Side-chain substitutions in a minibinder against a DUF1801 domain-containing protein

The target was a DUF1801 domain-containing protein from a Chloroflexota bacterium.

Target sequence: MRSRAGMSPSAFDRYFDELGEAERRVAFAVRDAVREAVGDNPRVSETTKWNYPAWVHTGKRGNMCSIMGANGYVRLQFFRGAELSEAESRLEGTGKGMRHLKVWCDREFPGEAIRSLVSDAVSLHGSQGT

Starting binder sequence: SLLEEYKRLVREFERTSDPEERRRIRERIEEILREVKRRLEEKAKRAGGELDEDLESAAEVLQSFIEDGDKAFRSHIYAVEWVLSQ

In silico complex, binder last:
Amino acid sequence: MRSRAGMSPSAFDRYFDELGEAERRVAFAVRDAVREAVGDNPRVSETTKWNYPAWVHTGKRGNMCSIMGANGYVRLQFFRGAELSEAESRLEGTGKGMRHLKVWCDREFPGEAIRSLVSDAVSLHGSQGT
Amino acid sequence: SLLEEYKRLVREFERTSDPEERRRIRERIEEILREVKRRLEEKAKRAGGELDEDLESAAEVLQSFIEDGDKAFRSHIYAVEWVLSQ
């Protein structure tokens, strides 16, 4: 796409540059795992929410997940996490619906868990429109 | 401003190792985060009979950060900035 030559990095991409080196490396791996699970799904788009990188699904209650860095780990937040089938075994959190997975920089990357959770979230959000 | 105070406190927290100073700074940071959360919840309620899902989601994010404690103080800057600019 030649119309994109010279564009500044999006707010989504800029967020990763502001992380510490270890956290950034893990955050990119999380982003890639989320992208793999989403694929070319036209109902999911990348954006920022509250200045954090986020994926949103079309329709109501469309906030799906987001990436947030912390000291020593990266958090993958699921806005309807309590409704995911593996919420109790894989996710943390005490909110009404929000749950998260902590991806620790000093541990083995949990790619399968991420892809499974994201696929479940895509299905969850898609079911409200059909 | 509350945002500038929050940013200053986070920088100060990251630079000091004295446990008593860290405790004092943490208490003020947490006080600010509770006030930001309160403002967000008030805005979500004033959306009235229509749910503002982005505001409600932001309040849950902020509560979740409060539960993570000081490991996430720097990460809160983005949410604090967003809420205070609304």
């Amino acid at each position: 796409m030649r119309s994109r030559a010279g564009m500044s990095p999006s707010a989504f991409d800029r967020y990763f540059d502001e992380l510490g080196e270890a956290e950034r490396r893990v955050a990119f791996a999380v982003r890639d795992a989320v992208r793999e699970a989403v694929g070319d799904n036209p109902r999911v788009s990348e954006t920022t929410k509250w200045n954090y990188p986020a994926w949103v699904h079309t329709g109501k209650r469309g906030n799906m997940c987001s990436i947030m860095g912390a000291n020593g780990y990266v958090r993958l937040q699921f806005f309807r996490g309590a409704e995911l089938s593996e919420a109790e075994s894989r996710l943390e959190g005490t909110g009404k619906g929000m749950r998260h997975l902590k991806v620790w920089c000093d541990r083995e990357f949990p790619g399968e868990a991420i892809r499974s959770l994201v696929s479940d979230a895509v299905s969850l959000h898609g079911s409200q429109g059909t | 401003s509350l945002l500038e105070e929050y940013k200053r406190l986070v920088r100060e927290f990251e630079r000091t190792s004295d446990p008593e100073e860290r405790r004092r700074i943490r208490e003020r940071i947490e006080e600010i985060l509770r006030e930001v959360k309160r403002r967000l919840e008030e805005k979500a309620k004033r959306a009235g009979g229509e749910l503002d899902e982005d505001l409600e989601s932001a309040a849950e994010v902020l509560q979740s950060f409060i539960e993570d404690g000081d490991k996430a103080f720097r990460s809160h800057i983005y949410a604090v900035e967003w809420v205070l600019s609304q």

All structures and effects on binding described here were computed rather than measured.

The first mutant carried Ile77→Leu in helix 4 of the binder, where the isoleucine only grazed target Tyr52. Computed binding was essentially unchanged. Leucine made the same marginal contact, so the shape of this side chain probably mattered little, and the starting design remained the current lead.

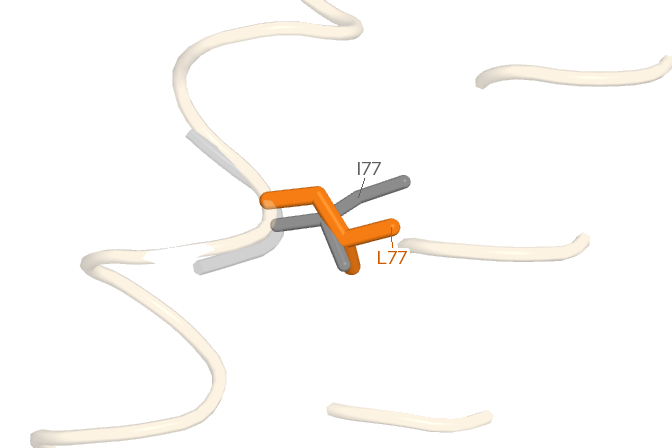
Ile77→Leu, with the old side chain in gray and the new one in orange; target residues, blue in the close-ups, are too distant to appear here. Only one of the repeated predictions is pictured each time, with dashes for its possible hydrogen bonds; the text follows the consensus of the predictions, so the two can differ.

Ser64→Ala, in helix 3, replaced a serine that hydrogen-bonded to target Arg75 through both its backbone and its side chain. The calculation favored this mutant, which became the current lead. Alanine kept the backbone bond, while binder Val61 lost contact with target Met98. The hydroxyl was evidently dispensable, perhaps because its hydrogen bond did not repay the cost of removing it from water.

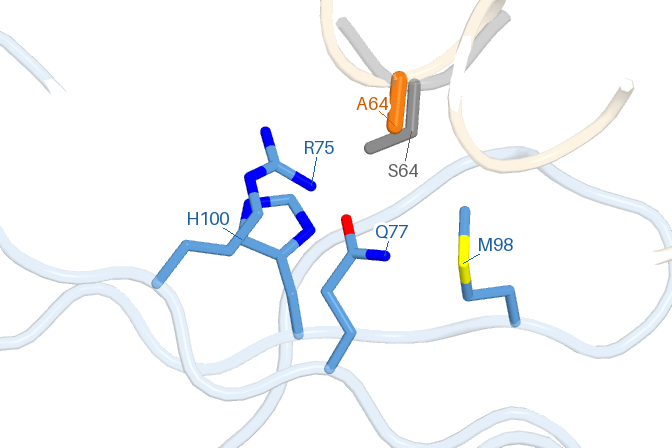
Ser64→Ala, shown with target Arg75, Gln77, Met98 and His100.

Binder Val61, also in helix 3, rested against target Trp50, Met68 and Phe79. With Val61→Trp, computed binding went down. The tryptophan reached target Trp50, Tyr52, Gln77 and Met98, and binder Glu60 gained contacts with target Gly95 and Lys96, but binder Ser57 lost its hydrogen bond to target Asn63. The large ring may have shifted the helix on a hydrophobic patch that valine already fitted, and valine was kept.

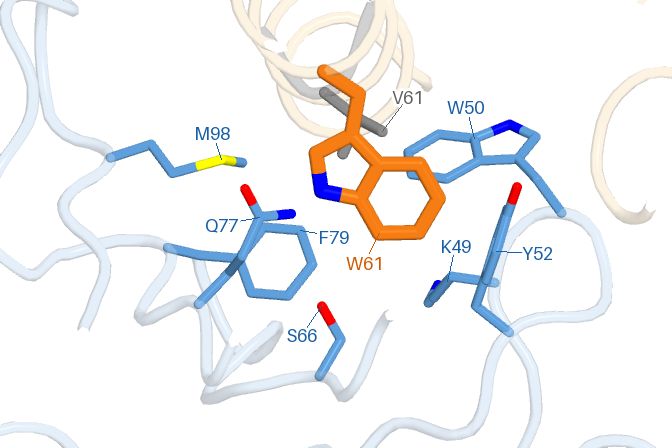
Val61→Trp among target residues including Trp50, Tyr52, Gln77, Phe79 and Met98.

Phe65→Val/Asp68→Ile altered two positions in helix 3. The phenylalanine had lain against target Tyr52 and Met68, while the aspartate had hydrogen-bonded to target Tyr73 and formed salt bridges with target Arg75 and Lys102. Computed binding went up, and both substitutions were carried forward. Val65 scarcely reached the target, whereas Ile68 settled against target Met68, Ala70 and Arg75. Nonpolar packing may have been worth more here than the charge pairs, or the smaller residue at position 65 may have relieved crowding; the two effects could not be separated.

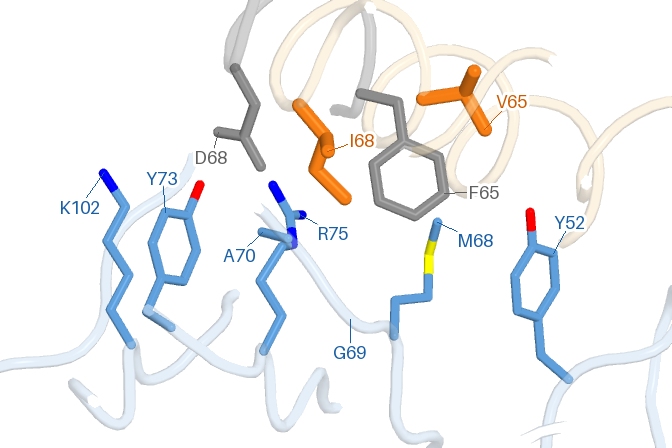
Phe65→Val/Asp68→Ile, with nearby target residues including Tyr52, Met68, Ala70, Tyr73, Arg75 and Lys102.

Asp54→Met replaced a helix 3 residue that formed a salt bridge with target Lys49, touched target Trp50 and hydrogen-bonded to target Asn63. The mutant was disfavored by the calculation and set aside. Methionine only brushed Trp50, and binder Glu53 and Ser57 also lost their hydrogen bonds to Asn63. This suggested that the carboxylate organized a small polar network at this end of the helix.

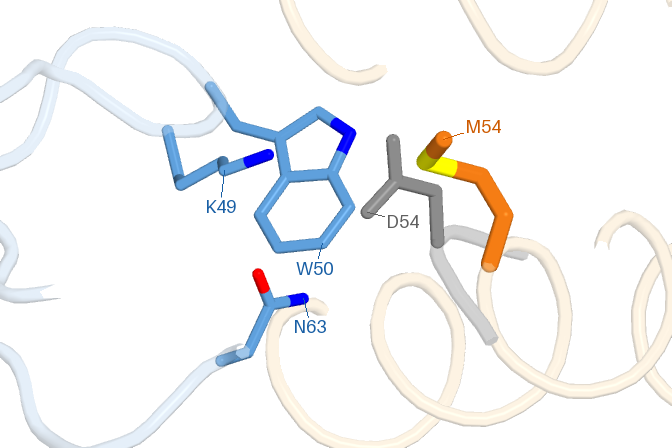
Asp54→Met beside target Lys49, Trp50 and Asn63.

In the current lead, Glu67 of helix 3 formed a salt bridge with target Arg75. When Glu67→Leu was introduced, computed binding went down. Leucine found no lasting partner on the target, so the likely cause was the loss of a charge pair with no packing at that position to replace it. Glutamate was retained.

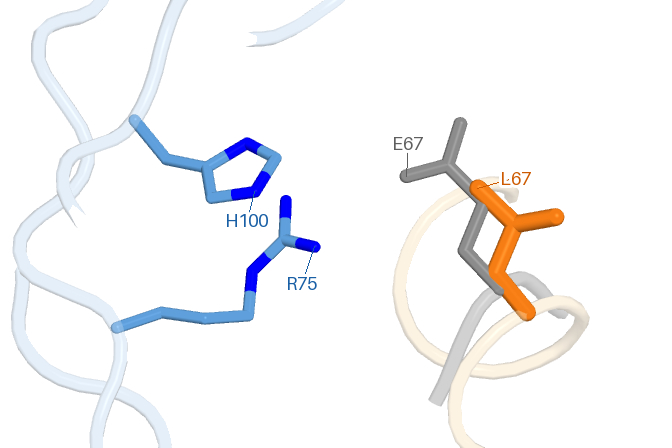
Glu67→Leu, shown with target Arg75 and His100.

Asp52→Arg reversed the charge of a residue early in helix 3 that had no stable contact with the target. The calculation favored the substitution, and it entered the current lead. Arginine made no stable contact either; elsewhere, binder His76 came to rest against target Tyr52 and binder Asp54 lost its packing against target Trp50. These contacts offered no clear explanation for the gain.

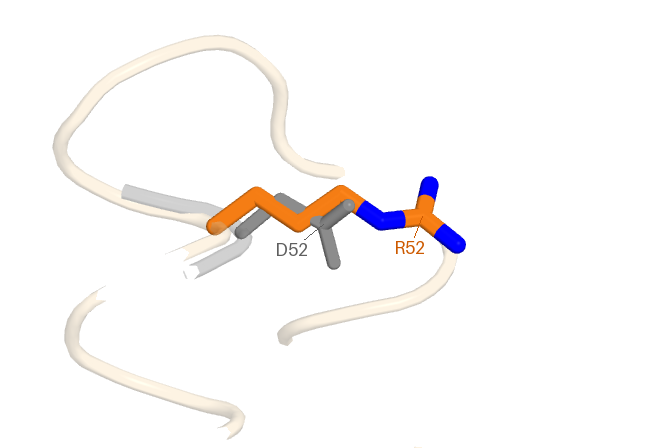
Asp52→Arg, with no target residue near enough to be drawn.

Lys71→Leu, in helix 4, replaced a lysine lying against the target loop residues Ala70 and Asn71. Computed binding stayed about level, and the current lead was kept. Leucine did not hold on to the loop, which suggested that the lysine's contacts there contributed little.

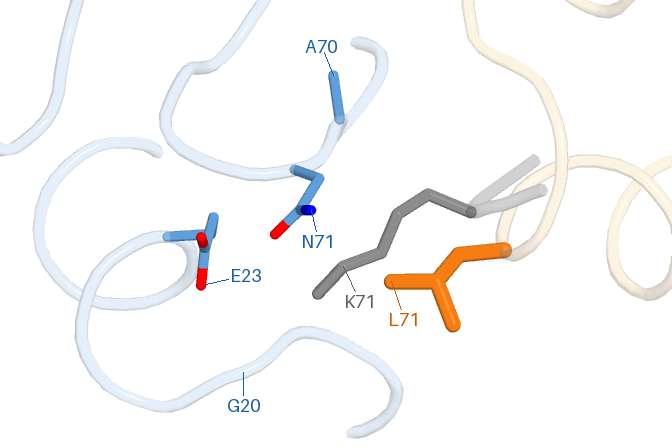
Lys71→Leu, shown with target Gly20, Glu23, Ala70 and Asn71.

His76→Gly removed a helix 4 side chain that both leaned on and hydrogen-bonded to target Tyr52. Computed binding went up sharply, making this mutant the current lead. The backbones of binder Gly76 and Ser75 now each hydrogen-bonded to Tyr52, binder Asp54 regained its contact with target Trp50, and binder Glu60 added a bond to the backbone of target Lys96. Glycine usually destabilizes a helix, but here the absence of a side chain probably let the backbone sit more snugly against the tyrosine.

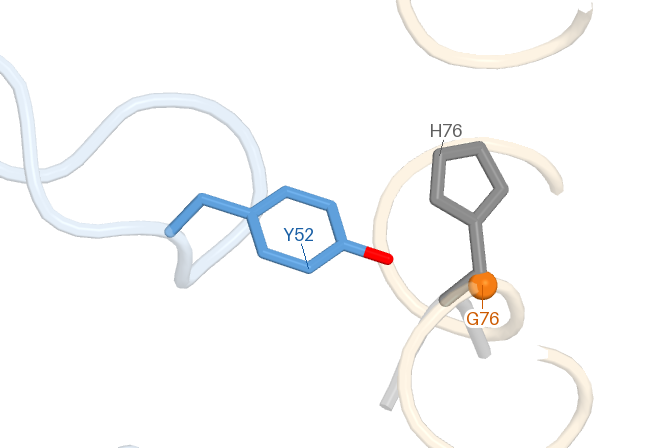
His76→Gly next to target Tyr52.

Ala72→Ile/Ala79→Ser changed two alanines in helix 4, the first just within reach of target Tyr52 and the second seated against target Trp50. The pair was disfavored by the calculation and was not retained. Ile72 met target Met68, but Ser79 only skimmed Trp50 and Tyr52, and the backbone bonds from binder Ser75 and Gly76 to Tyr52 both disappeared. Either added bulk at position 72 or added polarity at position 79 could have unseated the helix.

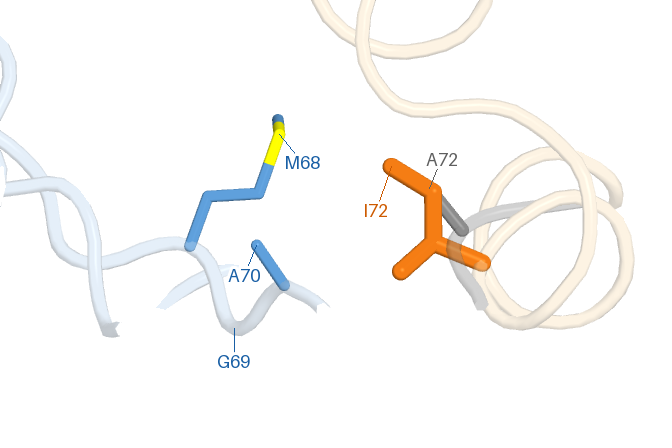
The Ala72→Ile substitution, shown with target Met68, Gly69 and Ala70.

Ala64→Lys was made in helix 3, where the alanine now nestled against target Met68. Computed binding went down steeply. The lysine pressed against target Arg75, bringing two positive charges together, and binder Ser57 lost its hydrogen bond to target Asn63. Repulsion, probably compounded by crowding, was the likely cause, and alanine was kept.

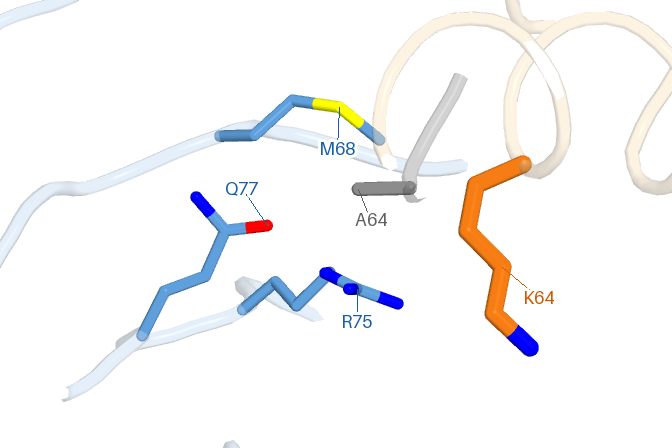
Ala64→Lys beside target Met68, Arg75 and Gln77.

Ser75→Tyr replaced a helix 4 serine that touched target Tyr52 and hydrogen-bonded to it through both backbone and side chain. The calculation disfavored the mutant, leaving the current lead in place. The new ring contacted target Tyr15, Glu18, Asn51 and Tyr52, but the serine's hydrogen bonds were lost, as was that of binder Gly76. The broader contact apparently could not compensate for disturbing the close fit around Tyr52.

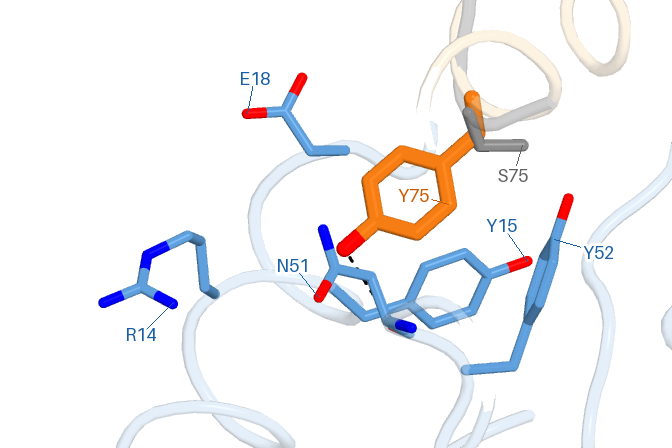
Ser75→Tyr among target Arg14, Tyr15, Glu18, Asn51 and Tyr52.

Glu53→Asp shortened an acidic residue in helix 3 that lay against target Arg61 and Asn63 and hydrogen-bonded to the backbone of the latter. The calculation showed no real preference, so glutamate stayed. Aspartate preserved these contacts and added hydrogen bonds to the backbone of target Gly62 and the side chain of Asn63. Such bonds to a loop may have done little more than replace bonds to water.

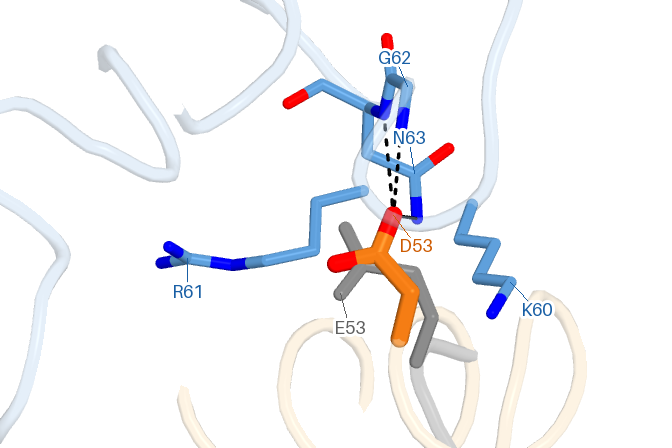
Glu53→Asp alongside target Lys60, Arg61, Gly62 and Asn63.

Ala64→Val/Val65→Tyr enlarged two neighbors in helix 3, of which the alanine contacted target Met68 and the valine only grazed target Tyr52 and Met68. This mutant was strongly disfavored by the calculation and was dropped. Val64 touched target Met68 and Arg75, and Tyr65 lay against Tyr52 and Met68, but binder Ser75 and Gly76 each lost a hydrogen bond to Tyr52. The combined bulk probably interfered with the seating of helix 4, although neither substitution could be blamed alone.

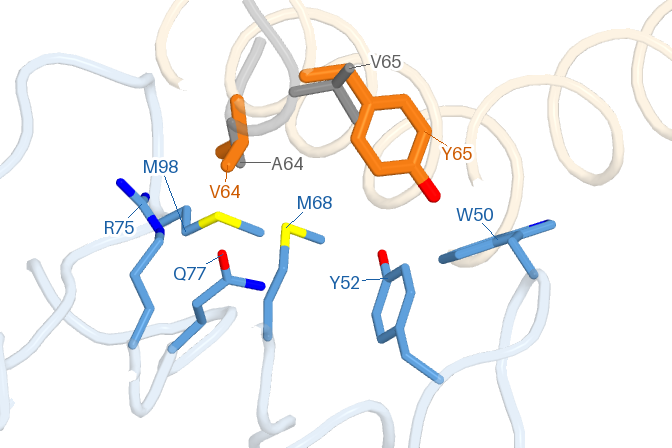
Ala64→Val/Val65→Tyr, with nearby target residues including Trp50, Tyr52, Met68 and Arg75.

Asp54→Trp put an aromatic ring in place of the helix 3 aspartate that engaged target Lys49, Trp50 and Asn63. Computed binding went down, and aspartate was retained. The tryptophan rested against Trp50 but supplied neither the salt bridge nor the hydrogen bond. Together with the methionine mutant, this suggested that the position needed its polar interactions more than additional hydrophobic surface.

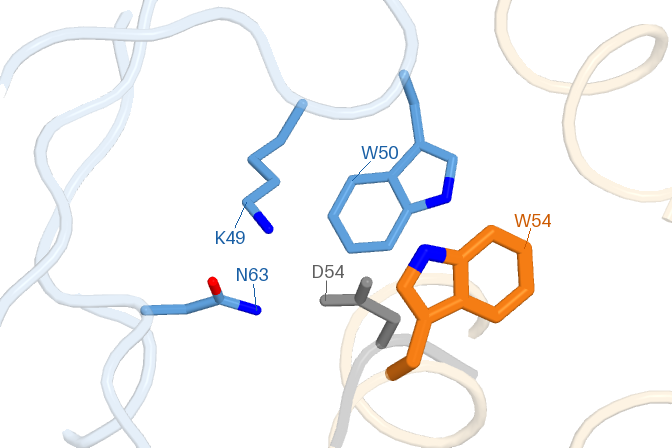
Asp54→Trp, shown with target Lys49, Trp50 and Asn63.

Val65→Ile added one carbon to a helix 3 side chain in slight contact with target Tyr52 and Met68. Computed binding hardly moved, and the current lead was unchanged. Isoleucine touched the same residues just as lightly, although binder Ser75 lost its backbone bond to Tyr52. The position appeared to accommodate either branched aliphatic residue.

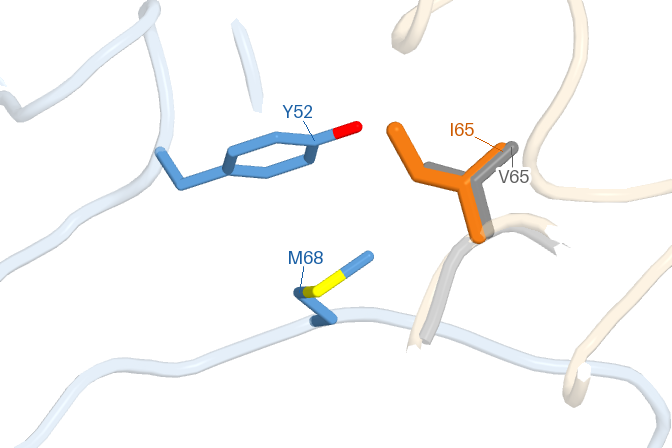
Val65→Ile next to target Tyr52 and Met68.

Arg39→Glu reversed a charge in helix 2, at a position with no persistent target contact. The calculation was indifferent to the substitution, which was not adopted. Glutamate likewise made no lasting contact, consistent with a position outside the interface.

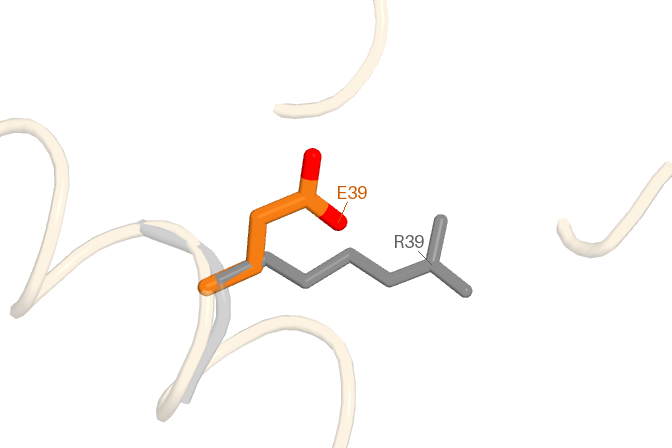
Arg39→Glu, with no target residue close enough to be shown.

The best design overall was therefore the one carrying Asp52→Arg/Ser64→Ala/Phe65→Val/Asp68→Ile/His76→Gly. The calculation favored it over the starting design by a wide margin, and its interface was predicted with confidence.

Final binder sequence: SLLEEYKRLVREFERTSDPEERRRIRERIEEILREVKRRLEEKAKRAGGELREDLESAAEVLQAVIEIGDKAFRSGIYAVEWVLSQ

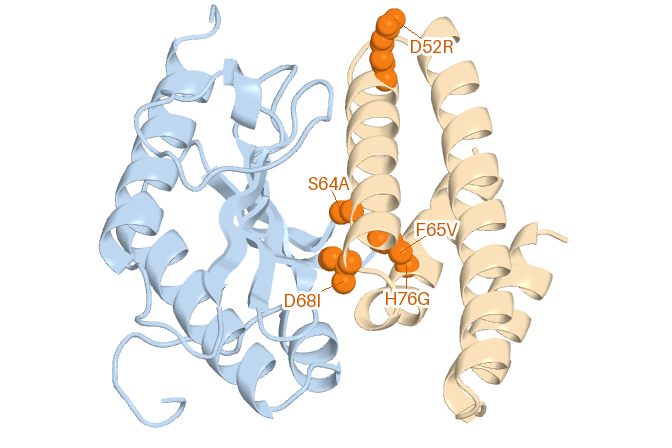
The whole final complex, with the target in pale blue, the binder in pale orange and the side chains that differ from the starting design as orange spheres.

Taken together, the predictions favored a binder that laid helices 3 and 4 closely over target Trp50, Tyr52, Met68 and Phe79, largely through compact side chains. On helix 3 this meant valine at position 61 and alanine at 64, with valine or isoleucine at 65 accompanying isoleucine at 68. On helix 4 it meant serine at 75 and especially glycine at 76, both hydrogen-bonded to target Tyr52, with the alanines at 72 and 79 preserved. Binder Ser57, Ala58, Tyr78 and Trp82 also contacted target Trp50, and binder Glu60 hydrogen-bonded to the backbone of the target loop from Lys96 to Met98, but these positions were not varied.

Around this core, the predictions favored acidic binder residues opposite two of the target's positive charges: Asp54 facing target Lys49, and Glu67 facing target Arg75. Either acid served at binder position 53, arginine was preferred to aspartate at 52 for reasons that remained unclear, and the substitutions tried at 39, 71 and 77 made little difference. The predictions argued against hydrophobic replacements at 54 and 67, a positive charge at 64, large aromatic rings at 61 and 75, and enlarging 64 and 65 together. Several of these larger side chains gained contacts of their own, yet hydrogen bonds elsewhere in the interface were lost and computed binding went down.